Mutating a minibinder against a DUF1048 protein

The target is the DUF1048 domain-containing protein from Aeromicrobium marinum.

Target sequence: MTMFLTRMLADKRRYRQYRAAVHELPESHRAAVTALERYFHTAGMISDGQVVLTMLDDLLDLFRSAAAAGSSVHDVVGDDPIEFAEAFLGNYDEGRWIVKERTRLLAAIRAAT

Starting binder sequence: DDDFKIFKKLFKELKKAKSVKDMIKILFKLVKVIKKIAKKARGGGGVSESELSSAFSDFSEVFSYFYPPFVFSEDDEFDEDIEKLIEAVEELD

Co-folded model of the target and the binder:
């Protein structure tokens, strides 16, 4: 029990460090990362907080590298932000319970045919 | 038996809580109740291992409701409250 609470505080420090680095991005890149994070919290259906934190750190690294290279938000995200976000989420499927349930449904229906 | 009823009521209240502040207040109450249940179990006071295991399982589920709104926040207002909660839980052991 105390191990979970201690980990929860450490995870919050990790999140705050991530947010601090996001605030140092150029305004456009900061806005994009913030919007994508909101989408992931709502639509990602990730129950594992460590997977969420890893995904957010990877998102930050992507936009930080783009900013350093002089690449725009559009250069990173493209014309379809939802397609980008879902492709990005695909790298973390092991943490997405809804993907697991979709796979289970597909298998069950195929077996019933 | 009455302690398990109190525990279940507090667990329902936690699921309905709308703020981290309210959740923390309920968490402290839950720790107090689980301490009473644990003392009864150690003293042979009619608490089965099954009932105690069920209470700890429910308490673990509580943290899944609290984790996202607490962890994914830039606000450090409640960090000290969680440190105090850890101390209270350590006294349980």
């Amino acid at each position: 029990m105390t191990m979970f609470l201690t980990r929860m505080l450490a995870d919050k420090r990790r999140y705050r460090q991530y947010r601090a680095a996001v605030h140092e991005l150029p305004e456009s890149h900061r806005a994009a990362v913030t919007a994508l994070e909101r989408y992931f919290h709502t639509a990602g259906m990730i129950s594992d907080g460590q997977v969420v934190l890893t995904m957010l750190d990877d998102l930050l690294d992507l936009f930080r590298s783009a900013a350093a290279a002089g690449s725009s938000v559009h250069d990173v995200v493209g014309d379809d932000p939802i397609e980008f976000a879902e492709a990005f989420l695909g790298n973390y499927d092991e943490g997405r319970w809804i993907v697991k349930e979709r796979t289970r449904l597909l298998a069950a229906i195929r077996a019933a045919t | 038996d009455d302690d398990f009823k109190i525990f279940k009521k507090l667990f329902k209240e936690l699921k309905k809580a709308k703020s981290v502040k309210d959740m923390i207040k309920i968490l402290f109450k839950l720790v107090k109740v689980i301490k009473k249940i644990a003392k009864k179990a150690r003293g042979g006071g009619g608490v089965s291992e099954s009932e105690l295991s069920s209470a700890f399982s429910d308490f673990s589920e509580v943290f899944s409701y609290f984790y996202p709104p607490f962890v994914f926040s830039e606000d450090d207002e409640f960090d000290e409250d969680i440190e105090k909660l850890i101390e209270a839980v350590e006294e349980l052991d």

All structures and binding effects described here are computed predictions, not measurements.

1. The starting binder, our first template, is modified through Phe70Tyr, Glu74Lys, Val89Ala and Glu90Lys, and its predicted affinity holds steady. Tyr70 gives up the target's Leu9 but gains a backbone hydrogen bond with its Lys12. Reversing the charge at loop position 74 removes a salt bridge to target Arg19 and a hydrogen bond to His23, while the smaller Ala89 loses target Thr2. Gains and losses may cancel, and the template stays.

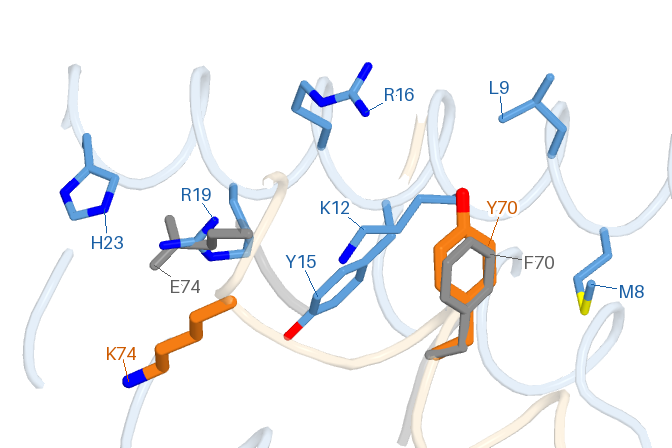
Phe70Tyr and Glu74Lys near target Lys12, Arg19 and His23, with old side chains gray, new ones orange and target residues blue. The close-ups each come from a single predicted structure, whose polar contacts are dashed; some don't hold up in repeat predictions, and the text doesn't count them.

2. What Ser19Thr, Phe28Ile, Ser60Met and Glu74Lys do to predicted binding is weaken it greatly. Positions 19 and 28 lie off the interface, and Met60 gains contact with target Met1. Lys74 again puts a positive charge beside target Arg19, but trial 1 tolerates that, so the contacts alone do not explain so large a drop.

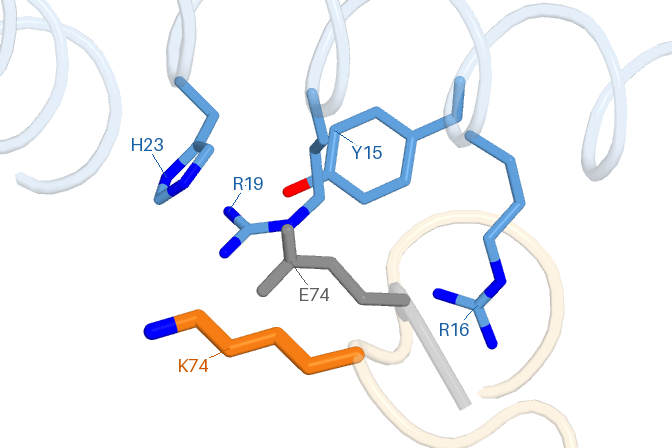
Glu74Lys beside target Tyr15, Arg16, Arg19 and His23.

3. By the model's reckoning, the variant with Phe63Tyr, Phe72Tyr, Glu83Trp and Leu85Ala is a far weaker binder than the template. Position 63 lets go of target Phe4 and Leu5, position 85 also loses Leu5, and Tyr72 keeps target Tyr15, His41 and Val52 but not Leu53. Added hydroxyls and a shortened side chain probably erode more hydrophobic packing than Trp83 adds against target Leu9.

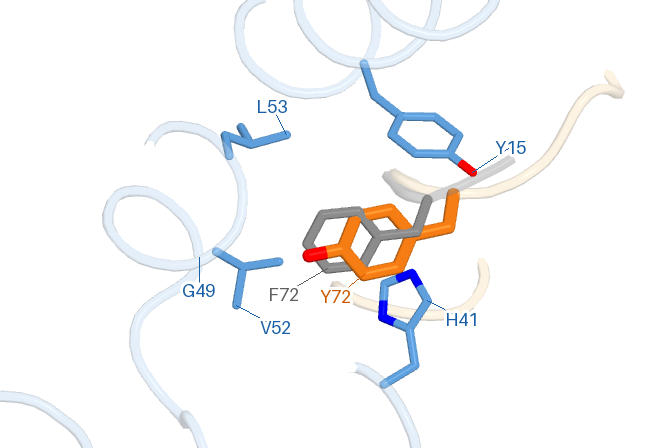
Phe72Tyr among target Tyr15, His41, Val52 and Leu53.

4. The binder is altered through Phe72Arg and Glu74Asp, and its computed affinity falls sharply. The variant cannot be placed reliably on the target, so only the old contacts guide us. Phe72 sits among aromatic and aliphatic side chains, where burying a charge is likely costly, and the shorter Asp74 may reach target Arg19 less easily.

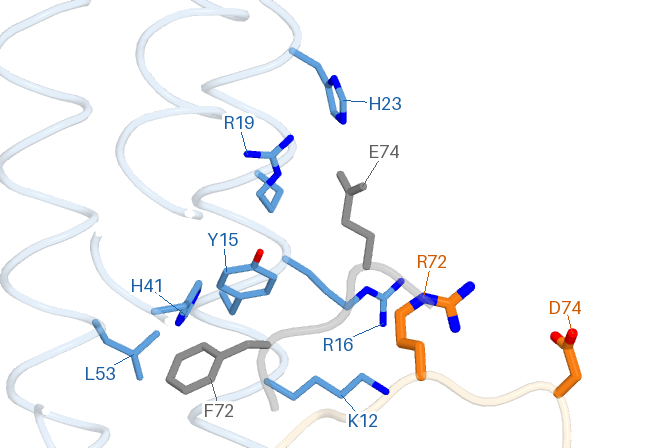
Phe72Arg and Glu74Asp, laid onto the earlier design's pose, near target Tyr15, Arg19, His41 and Leu53.

5. The expected effect of Phe70Asn and Asp79Tyr is to weaken binding severely. No dependable bound structure emerges. In the template, Phe70 covers target Met8, Leu9 and Lys12, while Asp79 on helix 4 forms salt bridges with target Lys12 and Arg16. The pair plausibly sacrifices both nonpolar cover and charge attraction.

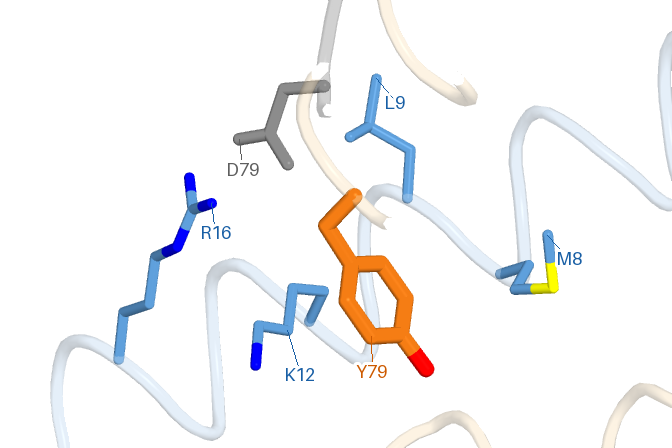
Asp79Tyr near target Leu9, Lys12 and Arg16.

6. As modelled, the variant with Glu74Met and Leu85Lys binds far more weakly than the template. Its position on the target is uncertain. Methionine cannot reproduce the salt bridge from Glu74 to target Arg19, and lysine brings a charge to where Leu85 meets the target's hydrophobic Leu5. Either could be responsible.

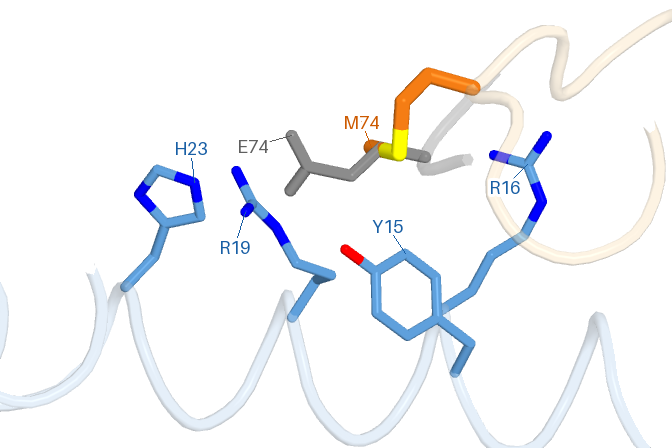
Glu74Met beside target Tyr15, Arg19 and His23.

7. The binder is changed through Asp76Val and Glu83Met, and its predicted affinity falls. Met83 rests against target Leu9, which the glutamate only grazes, but Val76 loses the aspartate's light contact with target Lys12 and Arg16. Binder Phe66 and Val71 also slip off target Met8. Removing acids near this basic stretch may outweigh the new packing.

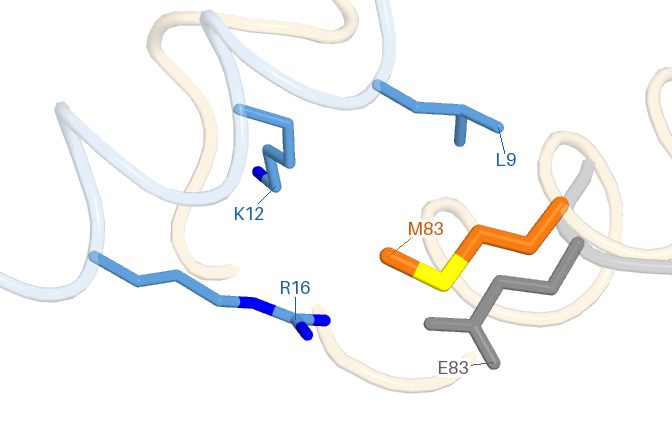
Glu83Met near target Leu9, Lys12 and Arg16, with the old binder laid onto the new pose.

8. What Phe70Tyr and Glu90Lys do to modelled binding is strengthen it. Tyr70 keeps a ring against target Met8, and both it and binder Ser73 gain backbone hydrogen bonds with target Lys12, which leaves its salt bridge with binder Asp79. Position 90 still touches target Thr2. This is trial 1 without Glu74Lys and Val89Ala, suggesting that one or both mask the benefit there. The variant becomes the template.

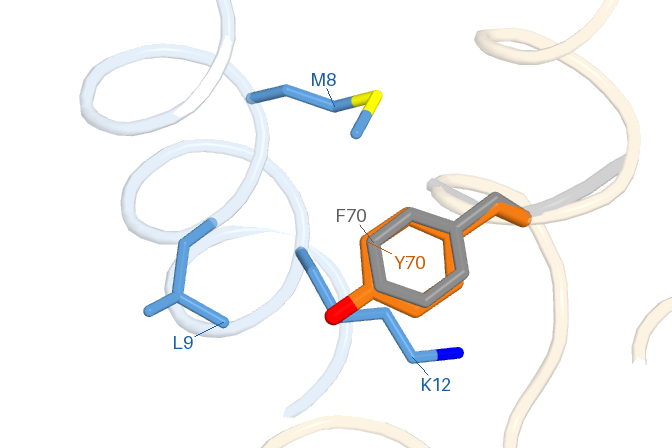
Phe70Tyr beside target Met8, Leu9 and Lys12.

9. By the model's estimate, the variant with Phe56Tyr, Ser60Met, Glu74Asn and Val89Ala is a weaker binder than the template. Tyr56 makes no lasting contact, and Met60 reaches target Phe4. The likelier costs are Asn74, which gives up the polar bonds to target Arg19 and His23, and Ala89, which no longer reaches target Leu5.

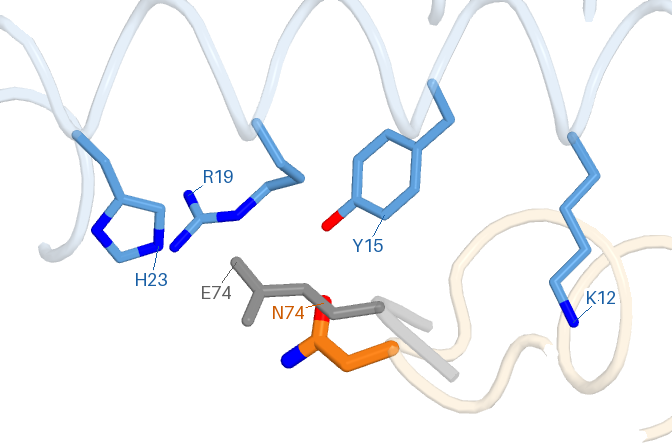
Glu74Asn near target Tyr15, Arg19 and His23.

10. The binder is modified through Phe59Leu and Glu83Lys, and its predicted affinity rises. Leu59 keeps the hydrophobic contact with target Met1. Position 83 trades a salt bridge with target Arg13 for contact with Leu9, which lysine's long carbon chain may suit. That trade does not clearly explain the gain, and neither mutation is tested alone. Both enter the template.

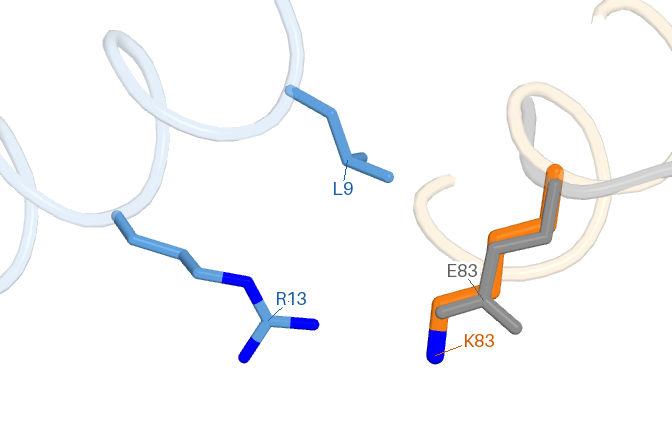
Glu83Lys beside target Leu9 and Arg13.

11. What Leu14Phe and Glu74Asn do to computed binding is weaken it greatly. Asn74 loses hold of target Arg19 and His23, and the backbone hydrogen bonds linking binder Tyr70 and Ser73 to target Lys12 disappear. Position 14 on helix 1 is off the interface, though a bulkier residue there might disturb the binder's own fold.

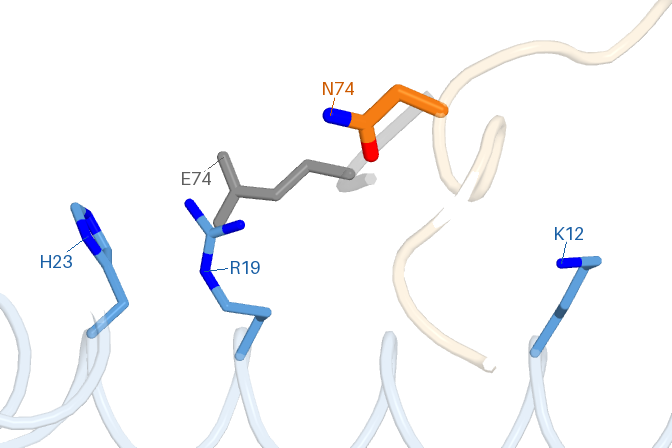
Glu74Asn near target Lys12, Arg19 and His23.

12. The variant with Phe66Tyr, Asp79Leu, Ile82Tyr and Asp93Tyr is predicted to bind far more weakly than the template. No trustworthy complex is available to inspect. Leu79 cannot keep the salt bridge to target Arg16, and tyrosines may be too large or polar where Phe66 and Ile82 meet target Met8. Asp93 has little contact to lose, merely brushing target Thr2.

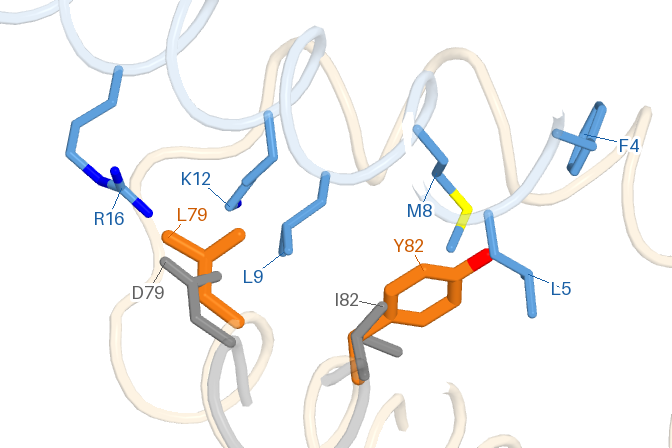
Asp79Leu and Ile82Tyr, laid onto the earlier design's pose, near target Met8, Leu9, Lys12 and Arg16.

13. The binder is altered through Tyr70Met, Ile82Trp, Val89Tyr and Lys90His, and its modelled affinity drops steeply. Met70 loses target Met8, Trp82 loses target Leu9, and Tyr89 and His90 draw away from target Thr2. The larger residues at 82 and 89 reach less of the target, which suggests that this face of helix 4 fits best with compact side chains.

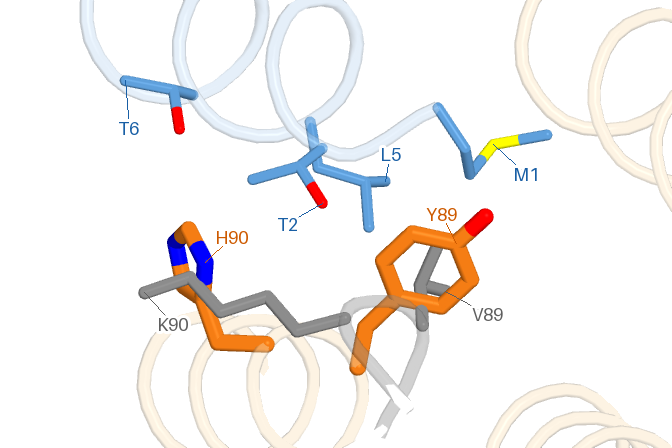
Val89Tyr and Lys90His beside target Met1, Thr2, Leu5 and Thr6.

14. What Glu74Asn and Asp79Glu do to predicted binding is leave it about as it is. Asn74 offers target Arg19 a hydrogen bond in place of a salt bridge and loses His23. The longer Glu79 leaves target Leu9 but pairs with Arg13 as well as Arg16. One mutation may compensate for the other, and the template is unchanged.

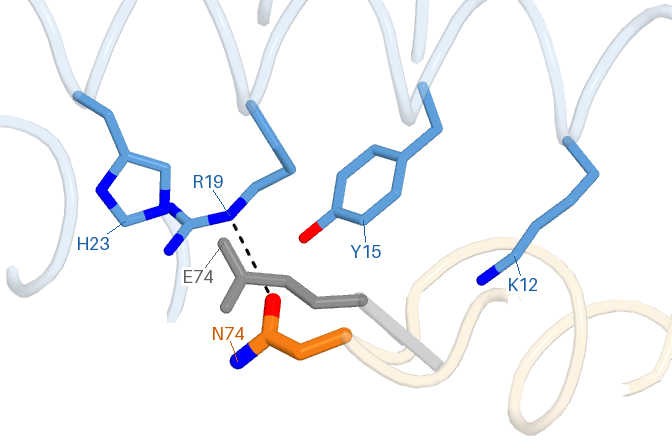
Glu74Asn among target Lys12, Tyr15, Arg19 and His23.

15. By the model's reckoning, the variant with Pro68Trp and Glu74Asn is a much weaker binder than the template. Unlike proline, Trp68 reaches target Ser47, Asp48, Gly49 and Val52, while Asn74 again keeps only a hydrogen bond to target Arg19. Losing the acid may matter more without Glu79, but the contacts leave the size of the drop unexplained.

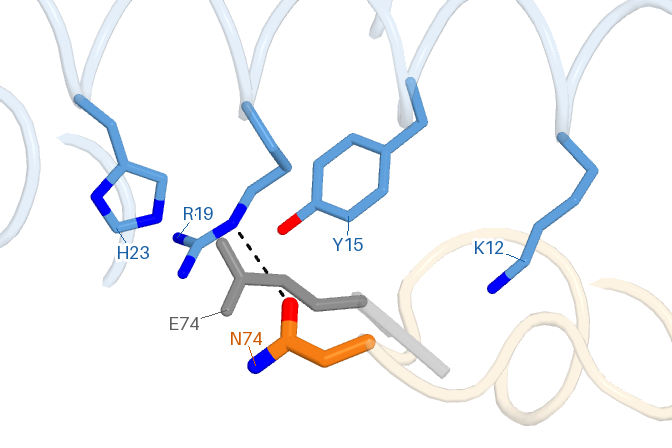
Glu74Asn beside target Tyr15, Arg19 and His23.

16. The binder is changed through Phe56Tyr, Ser60Met, Pro68Trp and Asp79Glu, and its computed affinity rises. Tyr56 stays on target Met1, Met60 spans target Met1 and Phe4, and Trp68 covers the same patch as in trial 15. Glu79 adds a salt bridge to target Arg13. Binder Glu74 loses its polar bonds, but nearby Asp76 now pairs with target Lys12 and Arg19. Broader packing with the acids retained is a plausible explanation, and all four mutations join the template.

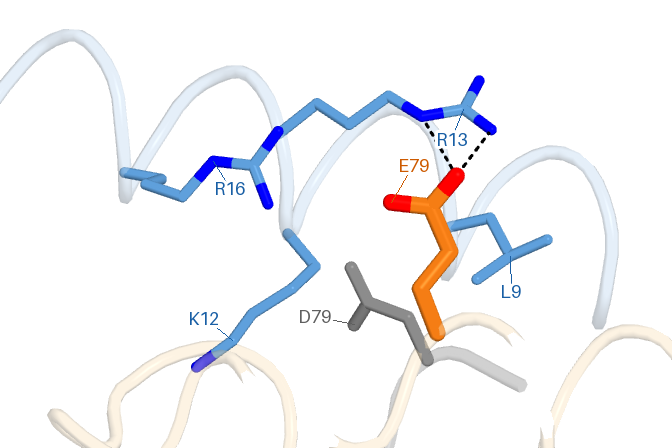
Asp79Glu beside target Leu9, Lys12, Arg13 and Arg16.

17. The expected effect of Phe11Tyr, Tyr56Lys, Trp68Phe and Phe78Asp is to leave binding much the same. Positions 11 and 78 make no sustained contact, and Lys56 still lies against target Met1. Phe68 loses target Asp48 but retains Ser47, Gly49 and Val52, so a smaller ring seems adequate. The template stays.

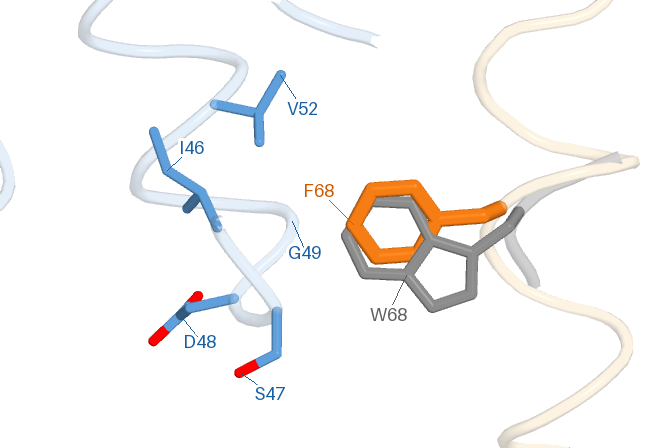
Trp68Phe near target Ser47, Asp48, Gly49 and Val52.

18. As modelled, the variant with Met60Val and Tyr67Leu is a far weaker binder than the template. Val60 preserves contact with target Met1 and Phe4. Leu67 keeps only target Met8, losing Phe4, Gly49 and the hydrogen bond to Asp11. The missing ring and hydroxyl are thus the likelier cause, and neither mutation is kept.

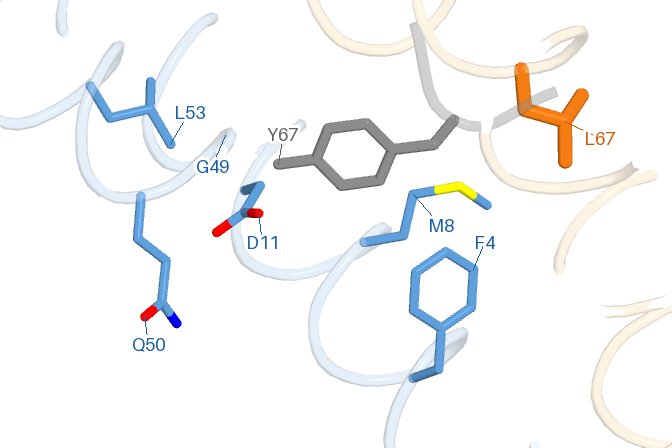
Tyr67Leu among target Phe4, Met8, Asp11 and Gly49.

The best design is the template from trial 16, predicted to bind far more strongly than the starting binder. It carries Phe56Tyr, Phe59Leu, Ser60Met, Pro68Trp, Phe70Tyr, Asp79Glu, Glu83Lys and Glu90Lys, and its interface is modelled with confidence.

Final binder sequence: DDDFKIFKKLFKELKKAKSVKDMIKILFKLVKVIKKIAKKARGGGGVSESELSSAYSDLMEVFSYFYWPYVFSEDDEFEEDIKKLIEAVKELD

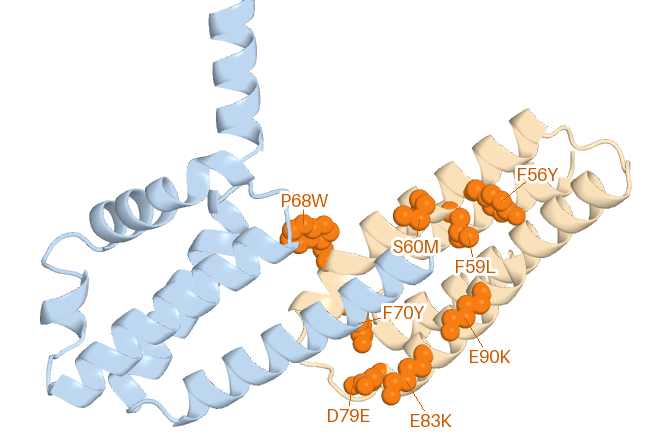
The whole final complex, with the target pale blue, the binder pale orange and side chains that differ from the start as orange spheres.

The predictions favor a binder that covers the target's hydrophobic Met1, Phe4, Leu5, Met8 and Leu9 and offers acids to the basic residues that follow. Because mutations come in groups, preferences at single positions are inferences.

On binder helix 3, the favored side chains are mostly aromatic: Phe63 and Phe66 for nonpolar packing, Tyr67 for its hydrogen bond to target Asp11, Tyr70 against target Met8 and Lys12, and Phe72 among target Tyr15, His41, Val52 and Leu53. Methionine at 60 and a ring at 68 extend the interface without guaranteeing a gain, while position 56 appears tolerant. On helix 4, the aliphatic Ile82, Leu85, Ile86 and Val89 carry the packing. Acids at binder positions 74, 76 and 79 complement target Lys12, Arg13, Arg16 and Arg19, whereas binder positions 83 and 90 accept lysine.

The predictions argue against charged or more polar residues at binder positions 63, 72 and 85, shrinking 85 or 89, bulky rings at 82 and 89, and removing the ring at 67 or 70. They also discourage giving up the acids at 74, 76 and 79, since no variant lacking one improves on its template.